The binder covered a patch of β-strands and adjoining loops, bordered by a helix, on a HicB family antitoxin from a type II toxin-antitoxin system of Lactobacillaceae. This surface offered tyrosine rings and aliphatic side chains for packing, an aspartate for charge pairing, and exposed backbone for hydrogen bonding.

Target sequence: MKQDIVTYPVILTEYNDELGHYYVVTSPNIKGLVTDGETITEALFNVKDAIATMLIGIKYPKVQDPRKWRLEKDQQTSWVTVNMTK

Starting nanobody (VHH): QVQLQESGGGLVQAGGSLRLSCAASGSTSSIRFMGWYRQAPGKEREFVATIYGPDIIFYADSVKGRFTISRDNAKNTVYLQMNSLKPEDTAVYYCAVGYRRYDVDSDNADYWGQGTQVTVSS

Predicted starting complex, target first:
Amino acid sequence: MKQDIVTYPVILTEYNDELGHYYVVTSPNIKGLVTDGETITEALFNVKDAIATMLIGIKYPKVQDPRKWRLEKDQQTSWVTVNMTK
Amino acid sequence: QVQLQESGGGLVQAGGSLRLSCAASGSTSSIRFMGWYRQAPGKEREFVATIYGPDIIFYADSVKGRFTISRDNAKNTVYLQMNSLKPEDTAVYYCAVGYRRYDVDSDNADYWGQGTQVTVSS
């Protein structure tokens, strides 16, 4: 059984608003990817599951260089490793 | 339980504009995203736009540059400003809201509106 492990960069955006304090996770590398969490740890945990679900049955996107992305003030990047091994 | 009320649909000539509204009521405190989907006759329901929190926005390629989504979180209301309308935009437009999602294209919203008809004549 071969390991099937992928790593993708994501953007966390921090919010403090009428909906509370939370982080939304997106990625220019994975079109349509979006999830959230009330902490960075929860948001990153949720996005691993989201990436795994979205990549089932498709060709994995090429990994992009997040240093080329233009971030807004409340944004930061993170790398997320996802185990696709069945 | 959440109830959704859409408004603003109607008949408009090609090139015209419409503004859709959808107000959420009930147990709304944890709604994290609000969005719009549409279904034309004989087609599957398709994603139009979604807004996550106040300003993380996704559009379908077919509407990008012509449609603008916005929300008023204090009123639990989402808007869709539709400009430069085309006959191909004719559909029933559904408001959809929810707590969490993985993919803007998935039909996994927690609550759906009844839909509002938009008809664009040539």
């Amino acid at each position: 059984m071969k390991q099937d492990i992928v790593t993708y960069p994501v953007i966390l955006t921090e919010y403090n608003d009428e909906l509370g304090h939370y982080y939304v996770v997106t990625s220019p590398n994975i079109k349509g990817l979006v999830t959230d969490g009330e902490t960075i740890t929860e948001a990153l945990f949720n996005v691993k599951d989201a990436i795994a679900t979205m990549l089932i049955g498709i060709k994995y996107p090429k990994v992009q260089d997040p240093r080329k992305w233009r971030l807004e003030k409340d944004q930061q990047t993170s790398w997320v490793t996802v185990n696709m091994t069945k | 339980q959440v109830q959704l009320q859409e408004s603003g649909g109607g008949l408009v000539q090609a090139g015209g504009s419409l503004r859709l509204s959808c107000a959420a009521s009930g147990s709304t405190s944890s709604i994290r995203f609000m969005g719009w989907y549409r279904q034309a006759p004989g087609k599957e329901r398709e994603f139009v736009a979604t807004i996550y929190g106040p300003d993380i926005i996704f559009y379908a390629d077919s509407v990008k540059g012509r449609f603008t989504i916005s929300r008023d979180n204090a009123k639990n209301t989402v808007y869709l400003q539709m400009n430069s309308l085309k006959p191909e935009d004719t559909a029933v437009y559904y408001c959809a809201v929810g707590y969490r999602r993985y993919d803007v294209d998935s039909d996994n919203a927690d609550y759906w509106g009844q839909g509002t008809q938009v008809t664009v004549s040539s």

Every structure and binding effect described here was computed, and none was measured. Residues are numbered sequentially along each chain, not by an antibody scheme. Each step introduced two mutations into the parent sequence, meaning the best binder up to that point.

## Step 1: R100K/R101E

In the binder's CDR3 loop, Arg100 hydrogen-bonded to target Asn46, and Arg101 rested against target Val34. With lysine and glutamate in their places, predicted affinity fell. The variant could not be placed reliably on the target, so the cause remained unclear, and the starting design was kept.

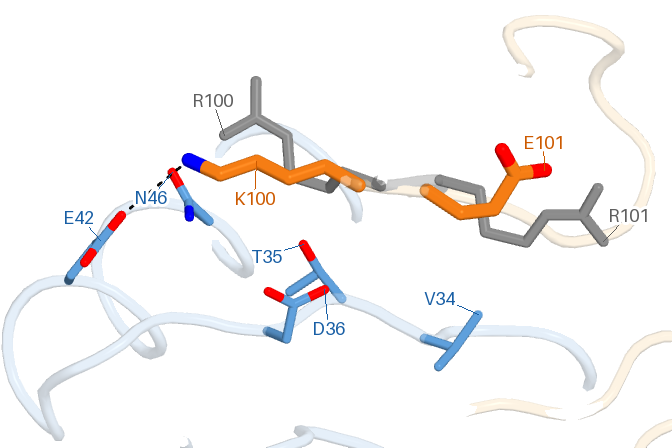
R100K/R101E near target Val34, Asp36 and Asn46, with old side chains in gray, new ones in orange and target residues in blue. In every panel, a dashed line is a polar contact in that particular model; the text goes by what most predictions agree on, which may be fewer bonds.

## Step 2: D55F/I56V

In CDR2, Asp55 hydrogen-bonded to target Tyr15, while Ile56 lay across target Thr13, Tyr15, Val24 and Thr26. The variant underperformed in silico, and its binding mode was uncertain. Losing either a hydrogen-bond acceptor or some aliphatic bulk may have mattered.

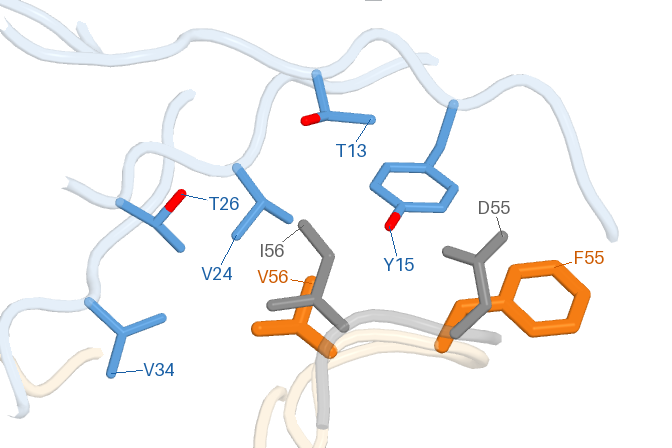
D55F/I56V beside target Thr13, Tyr15, Val24 and Thr26.

## Step 3: G53S/F58Y

Both mutations added a hydroxyl to CDR2, where Gly53 grazed target Leu19 and Tyr22, and Phe58 covered target Thr26, Gly32 and Val34. The pair came out behind in the prediction. Polar groups can be costly to bury against nonpolar surface, but no dependable structure emerged to support that explanation.

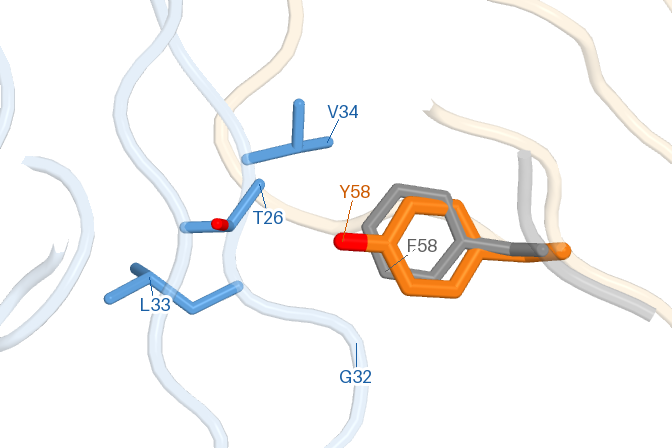
F58Y beside target Thr26, Gly32 and Val34.

## Step 4: R101G/D105E

Within CDR3, Arg101 leaned on target Val34, whereas Asp105 had no consistent partner. Predicted affinity rose, and this variant became the parent sequence.

Gly101 formed a backbone hydrogen bond to target Thr35, and binder Arg100 gained a salt bridge to target Asp36, although binder Phe58 lost contact with target Gly32. Glu105 made no lasting contact. Glycine's conformational freedom may have let the loop settle against the target strand, but neither mutation was tested alone.

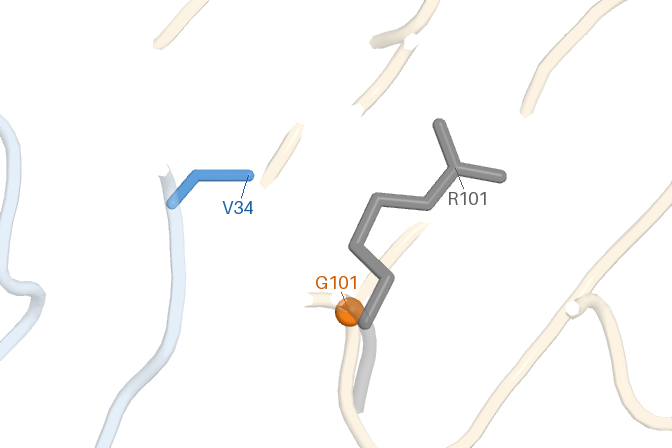
R101G next to target Val34.

## Step 5: Y102G/D103N

Tyr102 of CDR3 shared a backbone hydrogen bond with target Val34 and packed against target Ala50 and Thr53. Its neighbour Asp103 touched target Met54. Changing both was predicted to weaken binding.

Gly102 kept the backbone bond, and Asn103 still met Met54, but the tyrosine's packing disappeared. So did both polar contacts gained in step 4 and the contact of binder Arg32 with target Tyr22, suggesting a disturbance that spread beyond the mutated residues.

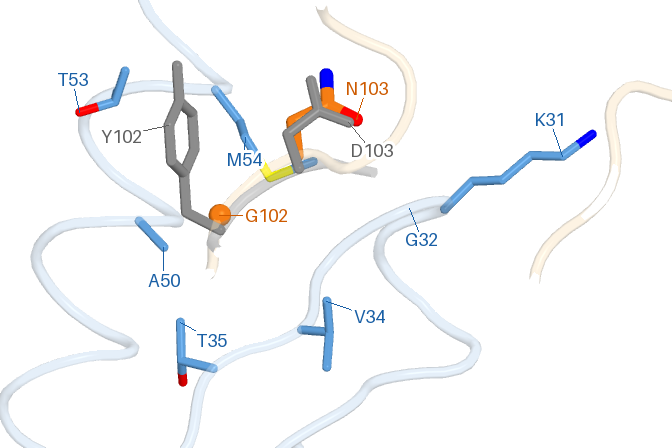
Y102G/D103N near target Val34, Ala50, Thr53 and Met54.

## Step 6: D55E/D103G

This step lengthened binder Asp55, which hydrogen-bonded to target Tyr15, and removed the side chain of binder Asp103, which lay against target Met54. The variant finished behind the parent sequence in the prediction. Glu55 preserved the hydrogen bond, but Gly103 only brushed the target, so lost packing on Met54 was a plausible cause.

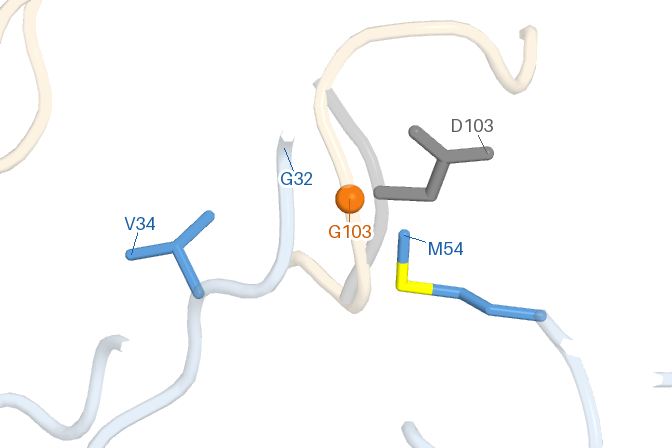
D103G near target Gly32, Val34 and Met54.

## Step 7: Y52E/P54A

Tyr52 of CDR2 spanned target Val24, Val34, Thr35 and Asp36, hydrogen-bonding to the aspartate, and binder Pro54 touched target Tyr15. Predicted affinity fell sharply. No reliable complex was obtained, though exchanging a broad ring for a negative charge near Asp36 probably suited this site poorly.

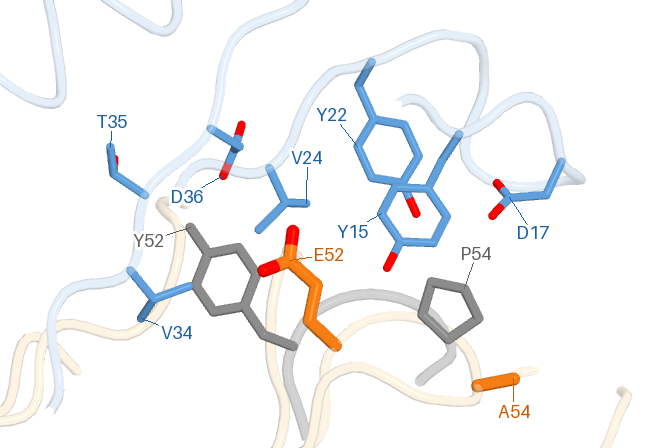
Y52E/P54A, overlaid on the parent's pose, with target Tyr15, Val24, Val34 and Asp36.

## Step 8: D55N/Y99L

Binder Asp55 hydrogen-bonded to target Tyr15, while Tyr99 in CDR3 scarcely reached target Asp36. The double mutant underperformed in silico. Its position on the target was too uncertain for contacts to explain why.

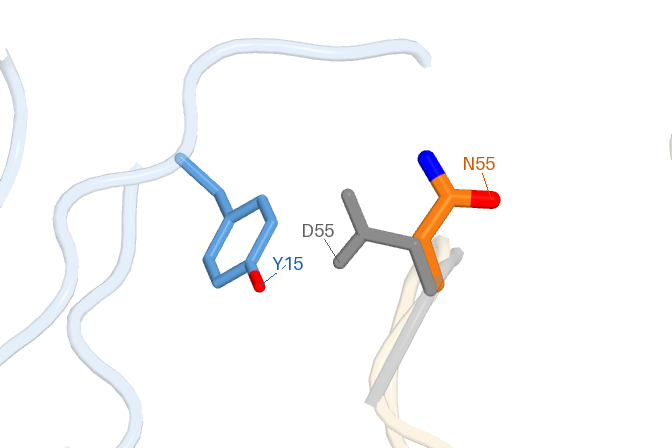
D55N, overlaid on the parent's pose, beside target Tyr15.

## Step 9: F58L/D103S

Smaller side chains replaced binder Phe58, which sat on target Val34, and binder Asp103, which sat on target Met54. This was predicted to weaken binding greatly. Trimming two packing residues at once may have been responsible, although the modelled arrangement was unreliable.

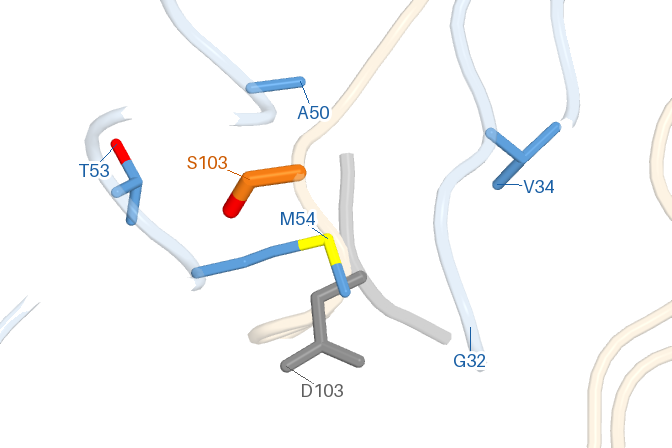
D103S near target Gly32, Val34 and Met54.

## Step 10: G53L/Y102G

Binder Gly53 only skimmed target Tyr22, while binder Tyr102 contacted target Ala50 and Thr53 and paired its backbone with target Val34. The variant came out far ahead in the prediction and became the parent sequence, carrying R101G/D105E with it.

Leu53 packed against target Leu19 and Tyr22, and Gly102 retained the backbone bond. Binder Pro54, Phe58 and Glu105 gained contacts with target Tyr22, Gly32 and Lys31, respectively. In exchange, binder Arg32 left target Tyr22, binder Tyr52 left target Val24, and binder Asp55 lost its hydrogen bond to target Tyr15.

Leucine probably helped by covering a hydrophobic patch that glycine could hardly reach. Y102G had been part of a losing pair in step 5, which fitted that reading without establishing either mutation's share.

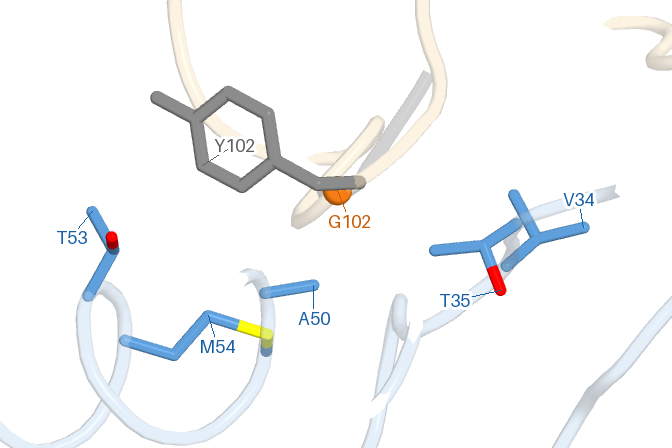
Y102G near target Val34, Ala50 and Thr53.

## Step 11: P54F/E105N

Binder Pro54 now nestled against target Tyr15 and Tyr22, and binder Glu105 lay along target Lys31. Replacing them caused a large fall in predicted affinity.

Phe54 contacted target Glu18 and Leu19 instead of the tyrosines. Asn105 hardly met Lys31, which also lost its salt bridge to Asp61 in the binder's framework. Either disruption could have contributed.

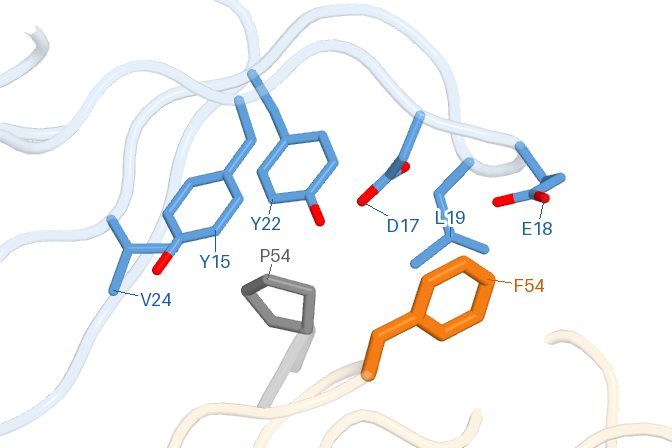
P54F among target Tyr15, Glu18, Leu19 and Tyr22.

## Step 12: P54F/D103S

The same mutation of binder Pro54, at the target's tyrosine pair, was combined with a change to binder Asp103, at target Met54. The variant underperformed by a wide margin in silico.

Ser103 maintained the methionine contact, while Phe54 lay on the target loop from Asp17 to Leu19. Two large losses sharing P54F suggested that the bulky ring could not occupy proline's compact site.

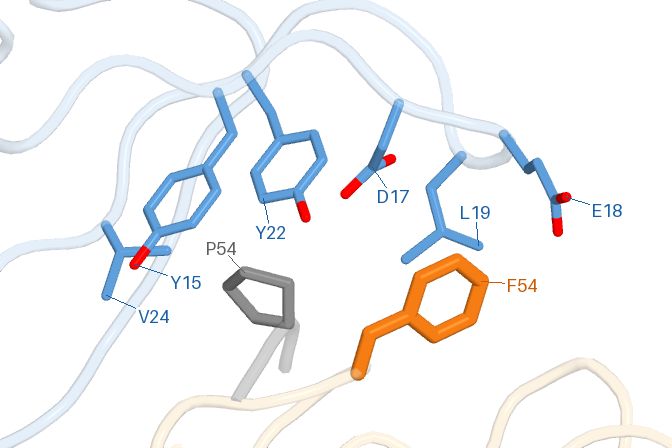
P54F with target Tyr15, Asp17, Glu18, Leu19 and Tyr22.

## Step 13: R32Q/Y52P

Both binder residues engaged target Asp36: Arg32 of CDR1 through a salt bridge, and Tyr52 through packing and a hydrogen bond. Predicted affinity dropped steeply, and no trustworthy pose remained. The mutations presumably deprived the aspartate of both partners, and proline may also have distorted CDR2.

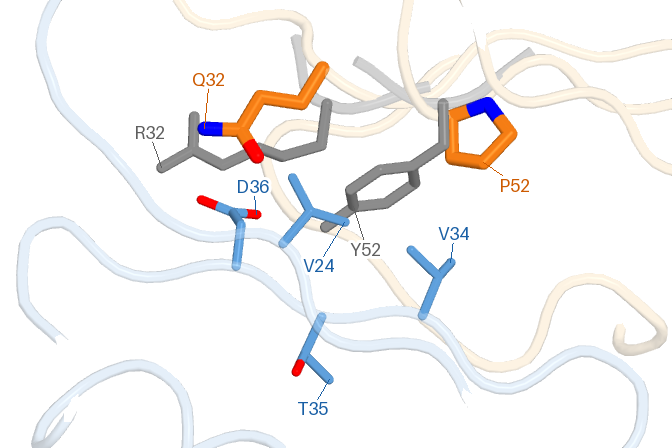
R32Q/Y52P, overlaid on the parent's pose, near target Val34, Thr35 and Asp36.

## Step 14: L53S/G101L

Binder Leu53 covered target Leu19 and Tyr22, while binder Gly101 by now made only glancing contact with target Val34 and Thr35. The prediction put this variant far behind.

Ser53 hydrogen-bonded to target Tyr15 instead, and Leu101 pressed on Val34. Binder Arg32 gained a salt bridge to target Glu38, but binder Tyr52 lost its hydrogen bond to target Asp36. The interface appeared to have shifted, with the new contacts failing to compensate for those lost.

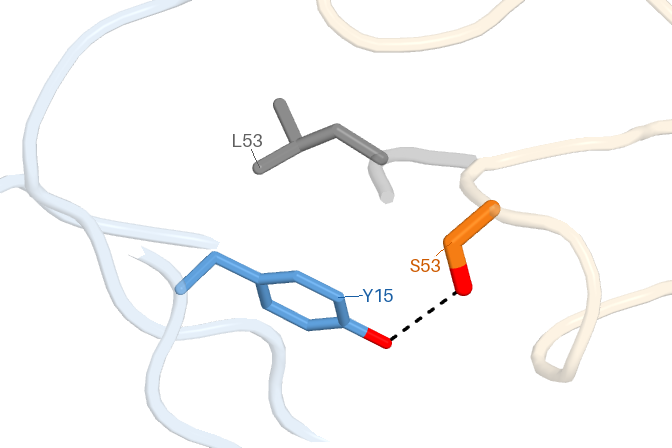
L53S beside target Tyr15, with the parent overlaid on the variant's pose.

## Step 15: G101A/G102D

Side chains were added to binder Gly101, lightly touching target Val34 and Thr35, and binder Gly102, backbone-bonded to Val34. Much weaker binding was predicted.

Ala101 made little contact. Asp102 reached target Ala50 but lacked the backbone bond and sat close to target Asp49. Charge repulsion and lost backbone pairing were the likely costs.

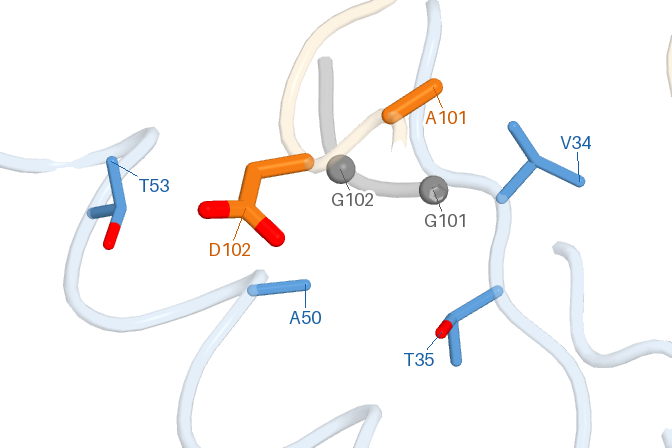
G101A/G102D near target Val34, Thr35 and Ala50.

## Step 16: Y52F/D103E

Binder Tyr52 lay over target Val34, Thr35 and Asp36 and hydrogen-bonded to the aspartate, while binder Asp103 touched target Met54. Although both mutations were conservative, predicted affinity fell a long way.

Phe52 and Glu103 retained their predecessors' packing, but the hydrogen bond vanished with the hydroxyl. Binder Arg32 also stopped packing against Asp36, as did binder Glu105 against target Lys31. The tyrosine hydroxyl thus seemed important, though D103E may have shared the blame.

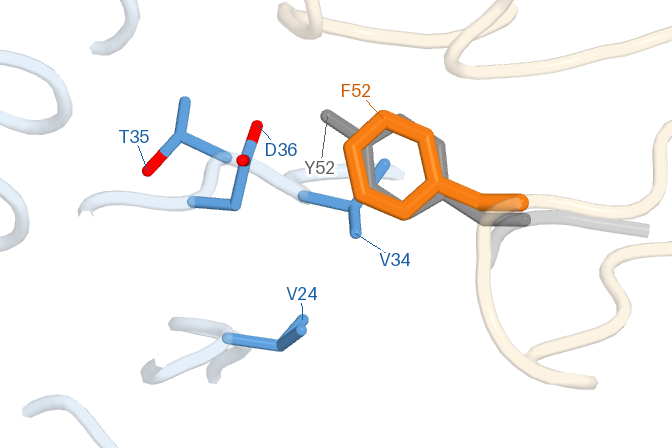
Y52F against target Val24, Val34, Thr35 and Asp36.

## What the predictions favored

The best design came from step 10. It carried G53L/R101G/Y102G/D105E, far outperformed the starting nanobody in silico, and had a confidently predicted interface.

Final sequence: QVQLQESGGGLVQAGGSLRLSCAASGSTSSIRFMGWYRQAPGKEREFVATIYLPDIIFYADSVKGRFTISRDNAKNTVYLQMNSLKPEDTAVYYCAVGYRGGDVESDNADYWGQGTQVTVSS

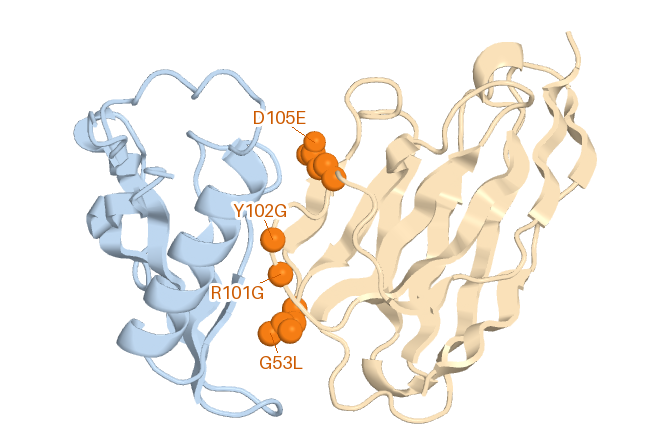
The final complex, with the target in pale blue, the binder in pale orange and side chains that differ from the start as orange spheres.

The predictions favored a binder that gave target Asp36 both a positive charge, from Arg32, and an aromatic hydrogen-bond donor, from Tyr52. Around these they favored a nonpolar CDR2 face: leucine at 53 for target Leu19 and Tyr22, compact proline at 54 for target Tyr15 and Tyr22, isoleucine at 56 for target Val24, and phenylalanine at 58 for target Gly32 and Val34.

In CDR3 they favored glycines at 101 and 102, with the backbones of binder Gly102 and Val104 bonded to target Val34 and Gly32. Binder Asp103 supplied packing on target Met54, while binder Asp61 and Glu105 engaged target Lys31.

Because mutations came in pairs, individual preferences remained inferences. Within that limit, the predictions argued against removing the hydroxyl or ring at binder position 52, placing serine at 53 or a bulky ring at 54, dropping the side chain at 103, and bringing a negative charge at 102 close to target Asp49.